# Mutations at the interface between a nanobody and a prophage regulatory protein-like protein

The target, a prophage regulatory protein-like protein from Pseudomonadota (possibly a single domain): MPENHLRRPAVEAATGLSRSSLYAMMGSGDFPRPIRIGRRAVAWPESAVLAWLADRPSAVPARK

The starting nanobody (VHH): EVQLLESGGGEVQPGGSLRLSCAASGSTSDYLLSSWYRQAPGKQREWVSTILRTGATRYAESVKGRFTISRDNAKNTLYLQMSSLRAEDTAVYYCARVAKDSSGSNYYVVYWGQGTLVTVKP

Backbone model:
Amino acid sequence: MPENHLRRPAVEAATGLSRSSLYAMMGSGDFPRPIRIGRRAVAWPESAVLAWLADRPSAVPARK
Amino acid sequence: EVQLLESGGGEVQPGGSLRLSCAASGSTSDYLLSSWYRQAPGKQREWVSTILRTGATRYAESVKGRFTISRDNAKNTLYLQMSSLRAEDTAVYYCARVAKDSSGSNYYVVYWGQGTLVTVKP
């Protein structure tokens, strides 16, 4: 698999979301669900996390 | 392996300013983002700000308008400019980098610095 993956701590760092916010948003469909990478392990594809970030209203205003 | 070292912490009065630095060394390619976190005594570590490899920035609501994250890629250094400091900003500040390790895996890992203390006191 050529795509990089993030585990939860890296997703928190990328998004600024707490663990509880991540799970709440996954439950409501507002954040992508991870894939399984082991018996008790999940990870998010980099593209899923970056797409979510690009789709967000900016917390810092950006010029068009 | 990436090593991160924070500096610039200290004591400051309310309303004051401080600039934190985080120098990265070692294997510094293939990173996705850098972040600042902080941890006050008796509290969980909380996210403060992130800068993505693209340059896009994000801030926690509690610091918006007061803190600015930036970087100098030529020096492999991350910065946090803090202004209008409040007692609630007292914490150990950690830099973090999301990057690949040297194993050749397709996983990002989070590297942490050892922290620098910021104390806001009257």

The site spans the target's N-terminal loop around Asn4, His5 and Leu6, a helix bearing Pro9, Ala10, Ala13 and Ala14, and a second helix bearing Glu46 and Leu53. The nanobody's CDR3 runs along the loop, while all three CDRs and nearby framework residues meet the helices. Numbering is sequential along each chain and follows no antibody scheme.

All structures and binding changes are computed predictions, not measurements. Each round mutates the parent, meaning the best design so far.

## CDR3 and the flanking CDR1 and CDR2 contacts

Round 1 combines T57S and Y108N. In the binder, Thr57 of CDR2 has no consistent partner, whereas Tyr108 of CDR3 hydrogen-bonds to target Asn4 and Glu46, rests against both and Leu6, and pairs backbones with His5. The variant is expected to be a much weaker binder. It has no reliable bound structure. Losing the well-connected tyrosine is the likelier cause, although the two mutations are not separated.

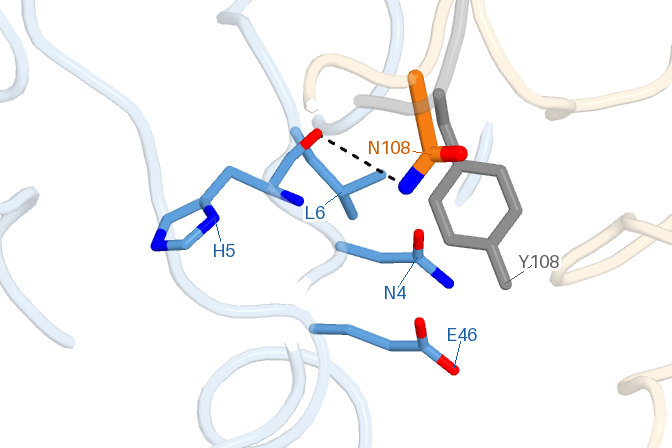
Y108N beside target Asn4, His5, Leu6 and Glu46, with the old side chain gray, the new one orange and target residues blue. Throughout, dashed lines are the polar contacts of just the one model drawn; the discussion ignores those that don't recur across predictions.

Round 2 pairs R58M with Y108V, replacing the same tyrosine along with a CDR2 arginine that hydrogen-bonds to the backbone of target Leu53. A much weaker binder is again expected, and its placement is uncertain. Valine lacks the ring and hydroxyl of tyrosine, and methionine lacks the hydrogen-bond donors of arginine, so either loss could contribute.

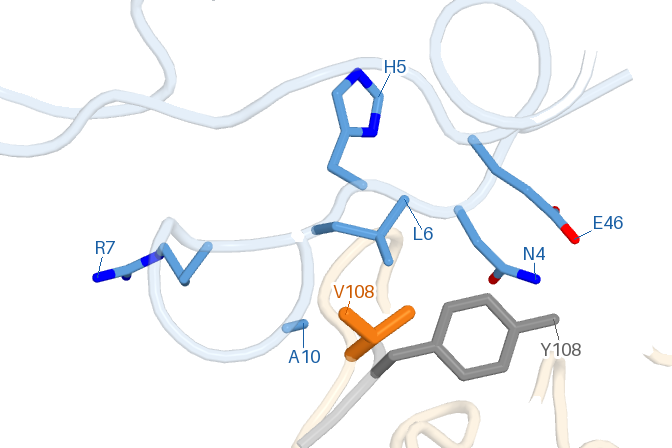
Y108V among target Asn4, His5, Leu6 and Glu46.

In round 3, L33I alters a CDR1 leucine lying against target Ala13 and Ala14. This design is expected to be a weaker binder, and its contacts cannot be assigned with confidence. Isoleucine has the same volume but branches nearer the backbone, which may fit less well against the shallow alanine surface.

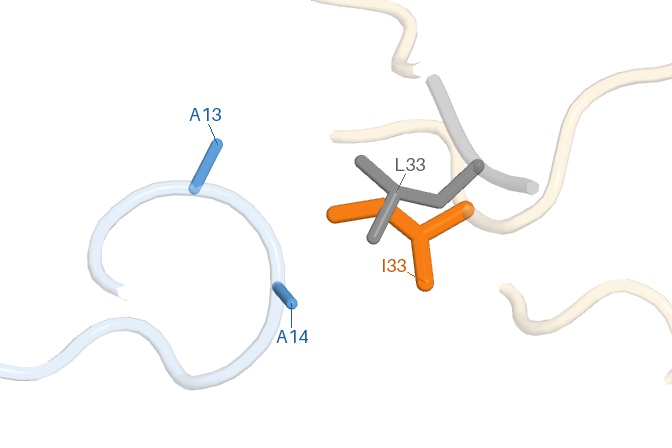
L33I next to target Ala13 and Ala14.

Round 4 makes R58K alone, at the arginine bonded to the target's Leu53 backbone. The expectation is a much weaker binder, with no dependable docking. Lysine keeps the positive charge, so the reach or flat, hydrogen-bonding guanidinium group of arginine probably supplies something that charge alone cannot.

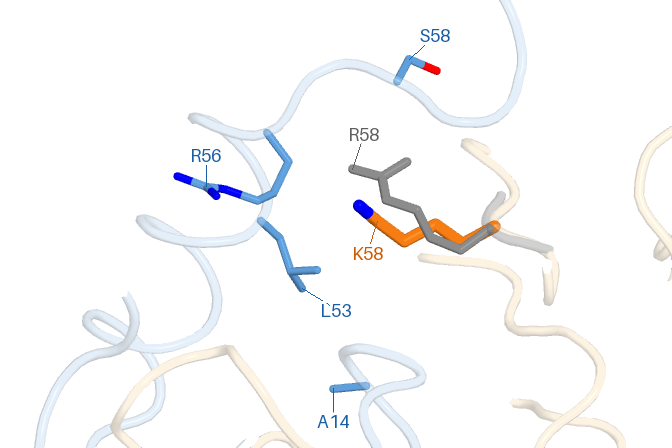
R58K laid onto the parent's pose, near target Ala14, Leu53, Arg56 and Ser58.

Round 5 introduces Y107L in CDR3, where the tyrosine lies against target His5 and Ile37. The result is expected to be a stronger binder and becomes the parent. Leu107 keeps both partners and adds target Met1, while binder Leu32 gains contact with target Glu46. A smaller aliphatic side chain may settle more easily between the target's loop and the strand carrying Ile37.

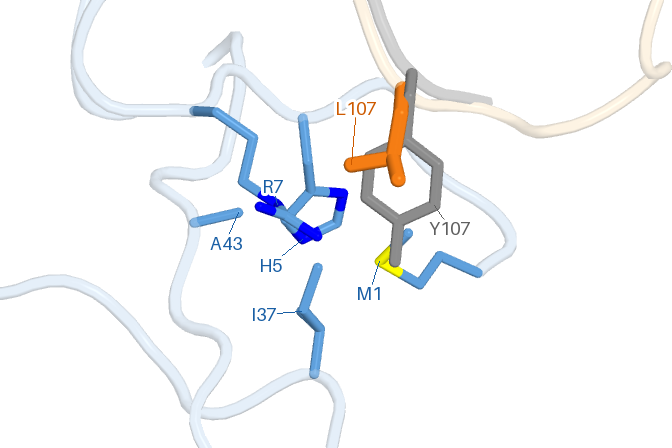
Y107L with target Met1, His5, Arg7, Ile37 and Ala43.

## Around the binder's charged contacts

In round 6, K100L replaces a CDR3 lysine that lies along target Asn4 and hydrogen-bonds to it. Predicted binding is essentially unchanged, so the parent stays. Leucine still touches Asn4 without the hydrogen bond, and binder Asn106 loses its contact with target Glu3. The lysine's charge and hydrogen bond appear dispensable when another side chain supplies the packing.

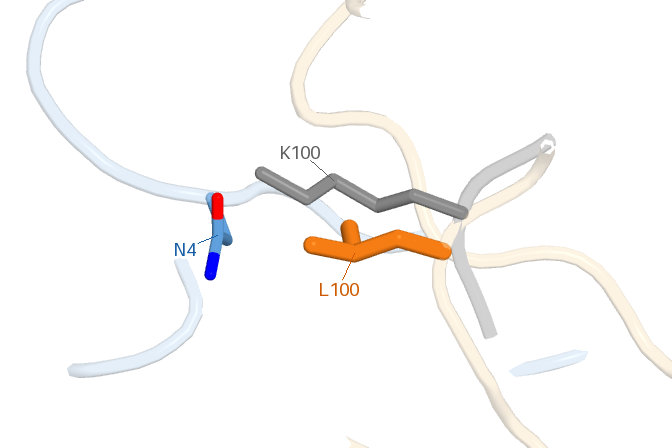
K100L beside target Asn4.

Round 7 combines R58K and L107M. In this parent, binder Arg58 rests on target Leu53, close to the like charge of target Arg56, and binder Leu107 touches target Met1, His5 and Ile37. The double mutant is expected to be a much weaker binder. No trustworthy complex emerges. R58K could account for this, given round 4, leaving the effect of methionine unknown.

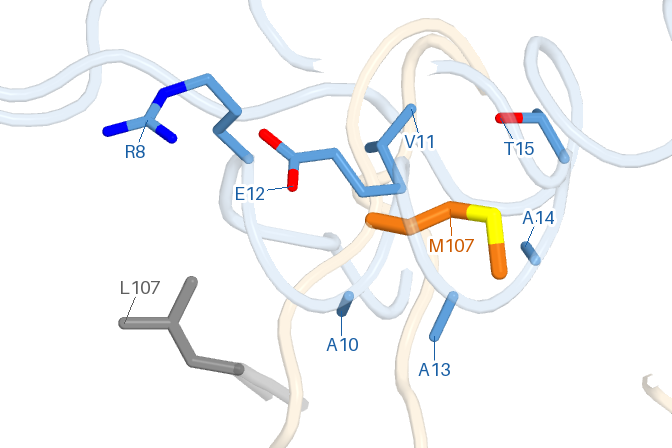
L107M laid onto the parent's pose, with target Arg8 and Ala10 through Thr15.

Round 8 applies R53N to the CDR2 arginine that forms a salt bridge with target Glu46. The variant is expected to bind about as well as the parent and is not carried forward. Asn53 finds no lasting partner, and binder Leu32 also loses touch with Glu46. The salt bridge seems to add little, perhaps because pairing the charges barely repays the cost of taking them out of water.

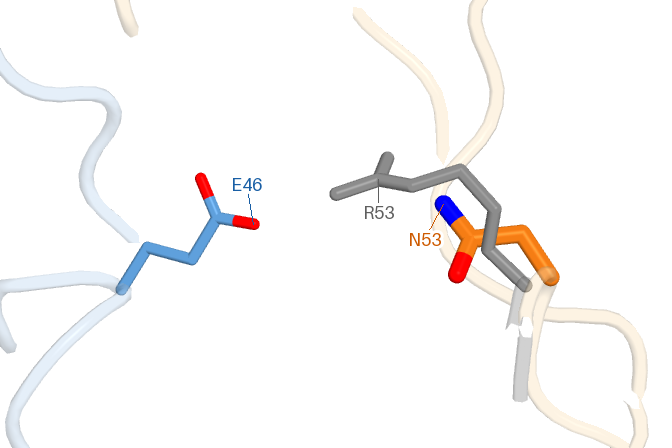
R53N near target Glu46.

Round 9 makes R53K and L107R, changing both that salt-bridging arginine and the leucine against target Met1, His5 and Ile37. Together they are expected to give a much weaker binder, for which no clear binding mode is found. Since position 53 tolerates asparagine, suspicion falls on placing a charge at 107, near the target's nonpolar Ile37 and positive Arg7. Neither mutation is tested alone, however.

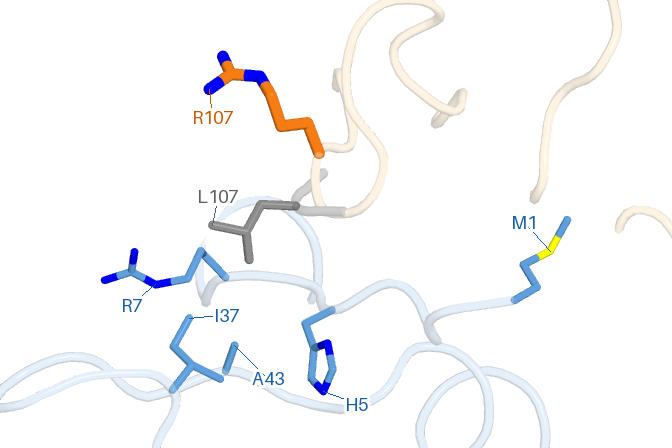
L107R with target Met1, His5, Arg7, Ile37 and Ala43.

## The alanine-rich helix and the adjoining loop

In round 10, T50V changes a CDR2 threonine that hydrogen-bonds to the backbone of target Ala13. A stronger binder is expected, and the mutation joins Y107L in the parent. Val50 sits against target Ala14, and framework Trp47 now touches Ala13 and bonds to its backbone, although binder Leu52 leaves target Leu53. Exchanging a hydroxyl for a methyl plausibly suits the nonpolar alanines, while tryptophan takes over the hydrogen bond.

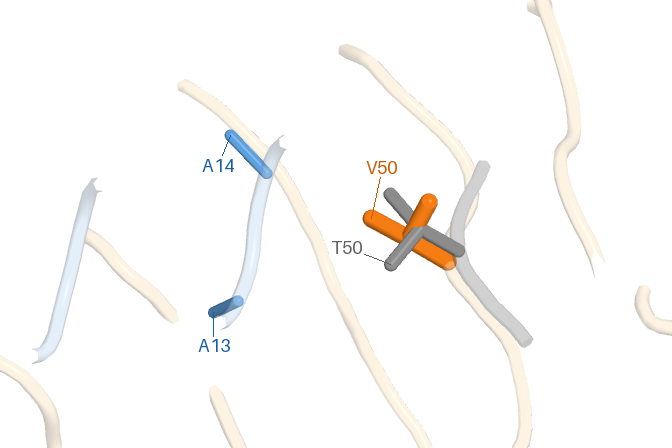
T50V facing target Ala13 and Ala14.

Round 11 tests Y108S, at the tyrosine that engages target Asn4, His5, Leu6 and Glu46. This variant is expected to be a weaker binder. Serine keeps the His5 backbone pairing and Leu6 contact and bonds to the backbone of target Arg7, but no longer reaches Asn4 or Glu46. The binder also loses Leu32 packing against Leu6, Leu107 packing against His5, and the Lys100 hydrogen bond to Asn4. The tyrosine thus appears both to bridge loop and helix and to support its neighbors.

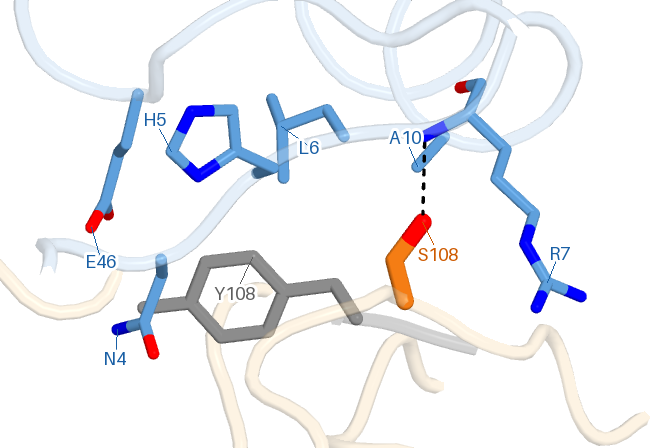
Y108S among target Asn4 through Arg7, Ala10 and Glu46.

Round 12 makes V50L, where the valine meets target Ala14. The expected result is a much weaker binder. Leucine still touches Ala14, but framework Trp47 loses its packing and hydrogen bond with target Ala13, while framework Tyr37 gains bonds to the target backbone at Glu12 and Ala13. The extra bulk probably shifts the helix against the framework, and the new bonds do not seem to compensate.

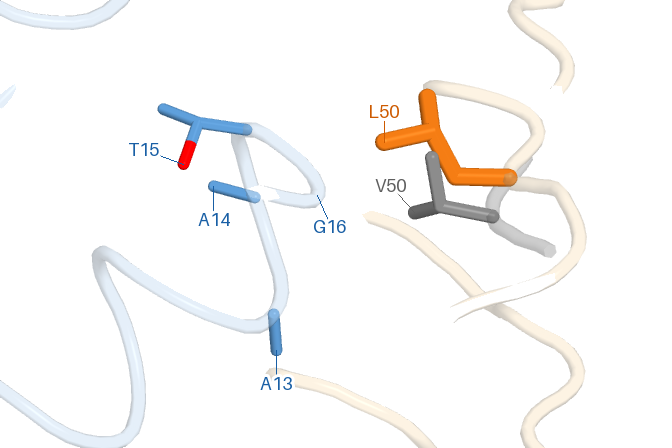
V50L beside target Ala13, Ala14, Thr15 and Gly16.

## The CDR3 surface and the CDR2 edge

Round 13 introduces N106M and V110M in CDR3. Asn106 touches target Glu3, bonds to the Met1 backbone and pairs backbones with His5, while Val110 rests on target Pro9 and Ala10. The pair is expected to make a stronger binder, and both mutations enter the parent. Met106 gives up the Met1 bond but lies along Glu3 and Asn4, with the His5 pairing intact. Met110 touches only Pro9, and binder Leu52 gains target Ala14. Long, flexible side chains may cover this surface better, though the gain cannot be assigned to either one.

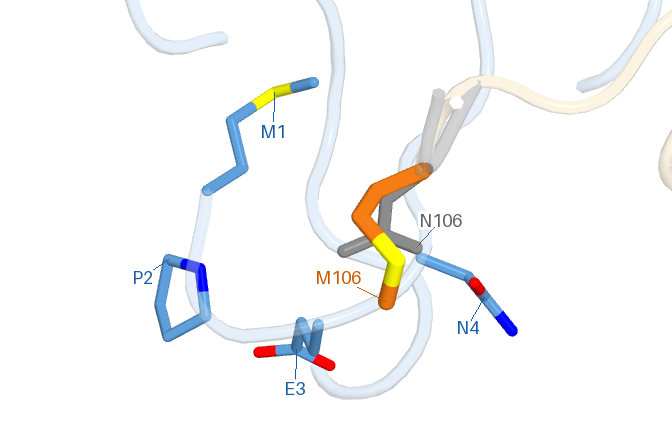
N106M alongside target Met1, Pro2, Glu3 and Asn4.

Round 14 couples V98L with the reversion M106N. Binder Val98, in CDR3, contacts target Ala10, and Met106 covers target Glu3 and Asn4. This combination is expected to be a much weaker binder, and it cannot be placed reliably on the target. Leucine may crowd the helix, the reversion may cost packing along the loop, or both.

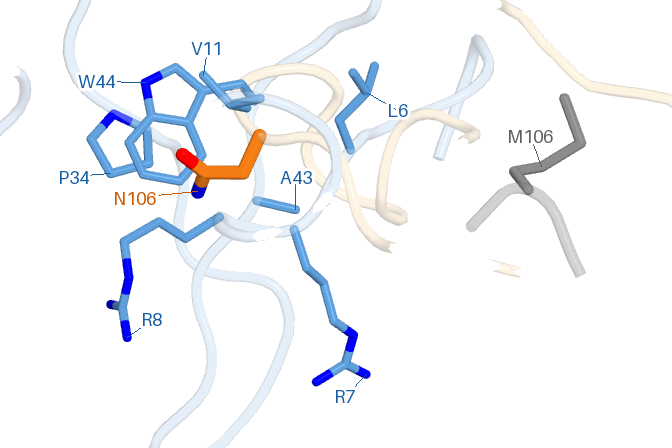
M106N laid onto the parent's pose, with target residues including Leu6, Arg7, Arg8 and Trp44.

In round 15, M106S alone replaces the methionine lying along target Glu3 and Asn4. A much weaker binder is predicted. Serine retains only the backbone pairing with target His5, which suggests that side-chain packing at position 106 contributes substantially in this parent.

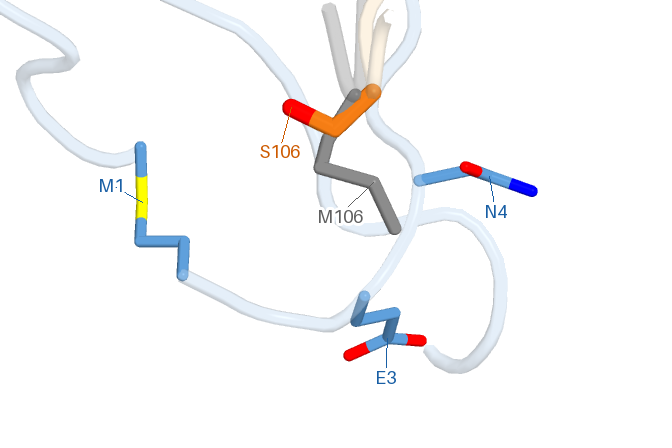
M106S near target Met1, Glu3 and Asn4.

Round 16 applies R58L to the CDR2 arginine resting against target Leu53. The leucine variant is expected to be a much weaker binder. It touches target Thr15 instead of Leu53. Taken with the lysine result, this suggests that neither nonpolar bulk nor charge replaces the length and shape of arginine.

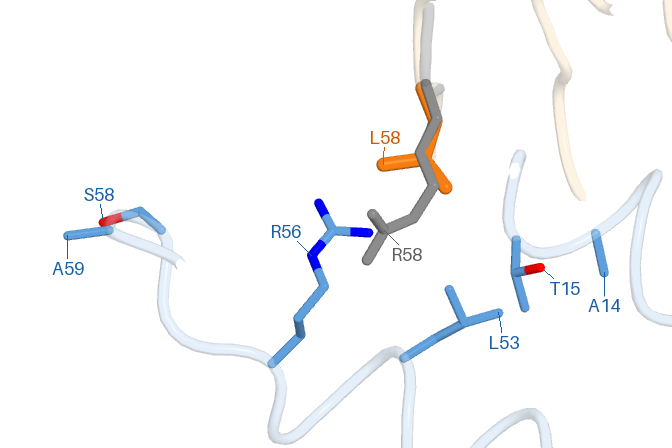
R58L with target residues including Thr15, Leu53 and Arg56.

Round 17 makes K100G at the lysine that contacts and hydrogen-bonds to target Asn4. Here the prediction is a much weaker binder, without a well-defined complex. Because leucine is tolerated in an earlier parent, lost charge is an unlikely explanation. Glycine more probably removes useful packing or makes CDR3 too flexible.

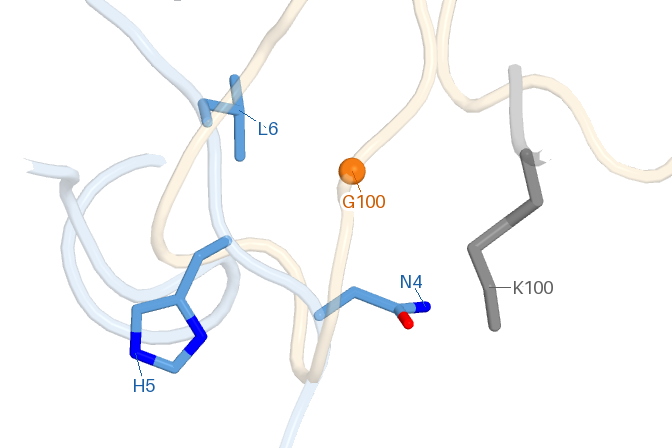
K100G laid onto the parent's pose, beside target Asn4, His5 and Leu6.

Round 18 combines M106N and M110W, replacing the methionine along target Glu3 and Asn4 and the one on target Pro9. The design is expected to be a much weaker binder, and its contacts remain unresolved. Tryptophan may be too bulky beside the helix, but the change at position 106 could also explain the loss.

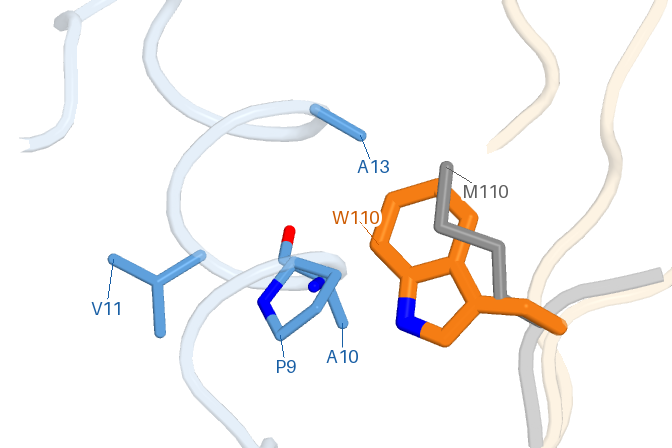
M110W laid onto the parent's pose, near target Pro9, Ala10, Val11 and Ala13.

## The whole interface

The best design carries T50V, N106M, Y107L and V110M. Its interface is modelled with confidence, and it is expected to be a much stronger binder than the starting nanobody.

Its sequence: EVQLLESGGGEVQPGGSLRLSCAASGSTSDYLLSSWYRQAPGKQREWVSVILRTGATRYAESVKGRFTISRDNAKNTLYLQMSSLRAEDTAVYYCARVAKDSSGSMLYVMYWGQGTLVTVKP

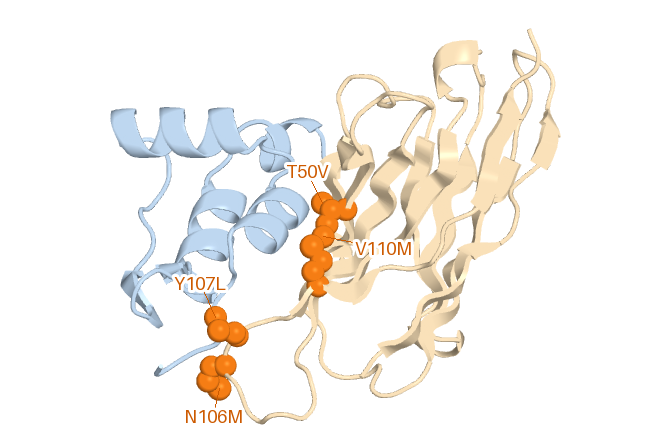
The final complex, with the target pale blue, the binder pale orange and side chains that differ from the start as orange spheres.

Along the target's N-terminal loop, the predictions favor a CDR3 that pairs backbones with His5 through binder positions 106 and 108 and adds substantial side-chain packing. Binder Tyr108 links target Asn4, Leu6 and Glu46, and binder Leu107 lies against target His5, Arg7 and Ile37. Methionines at 106 and 110 are favored as a pair, with separate support only for 106. Position 100 accepts lysine or leucine, both of which reach target Asn4.

Against the alanine-rich helix, the predictions favor closely sized nonpolar residues, namely binder Leu33 and Val50, with Trp47 supplying a hydrogen bond to the target backbone. Val98 is retained there but never varied alone. At the second helix, arginine is preferred at binder position 58, against target Leu53, whereas the salt bridge from binder Arg53 appears optional.

The predictions disfavor serine at 106 or 108, glycine at 100, leucine at 50, isoleucine at 33, and lysine or leucine at 58. Arginine at 107 and larger residues at 98 or 110 also warrant caution, although that evidence comes only from double mutants.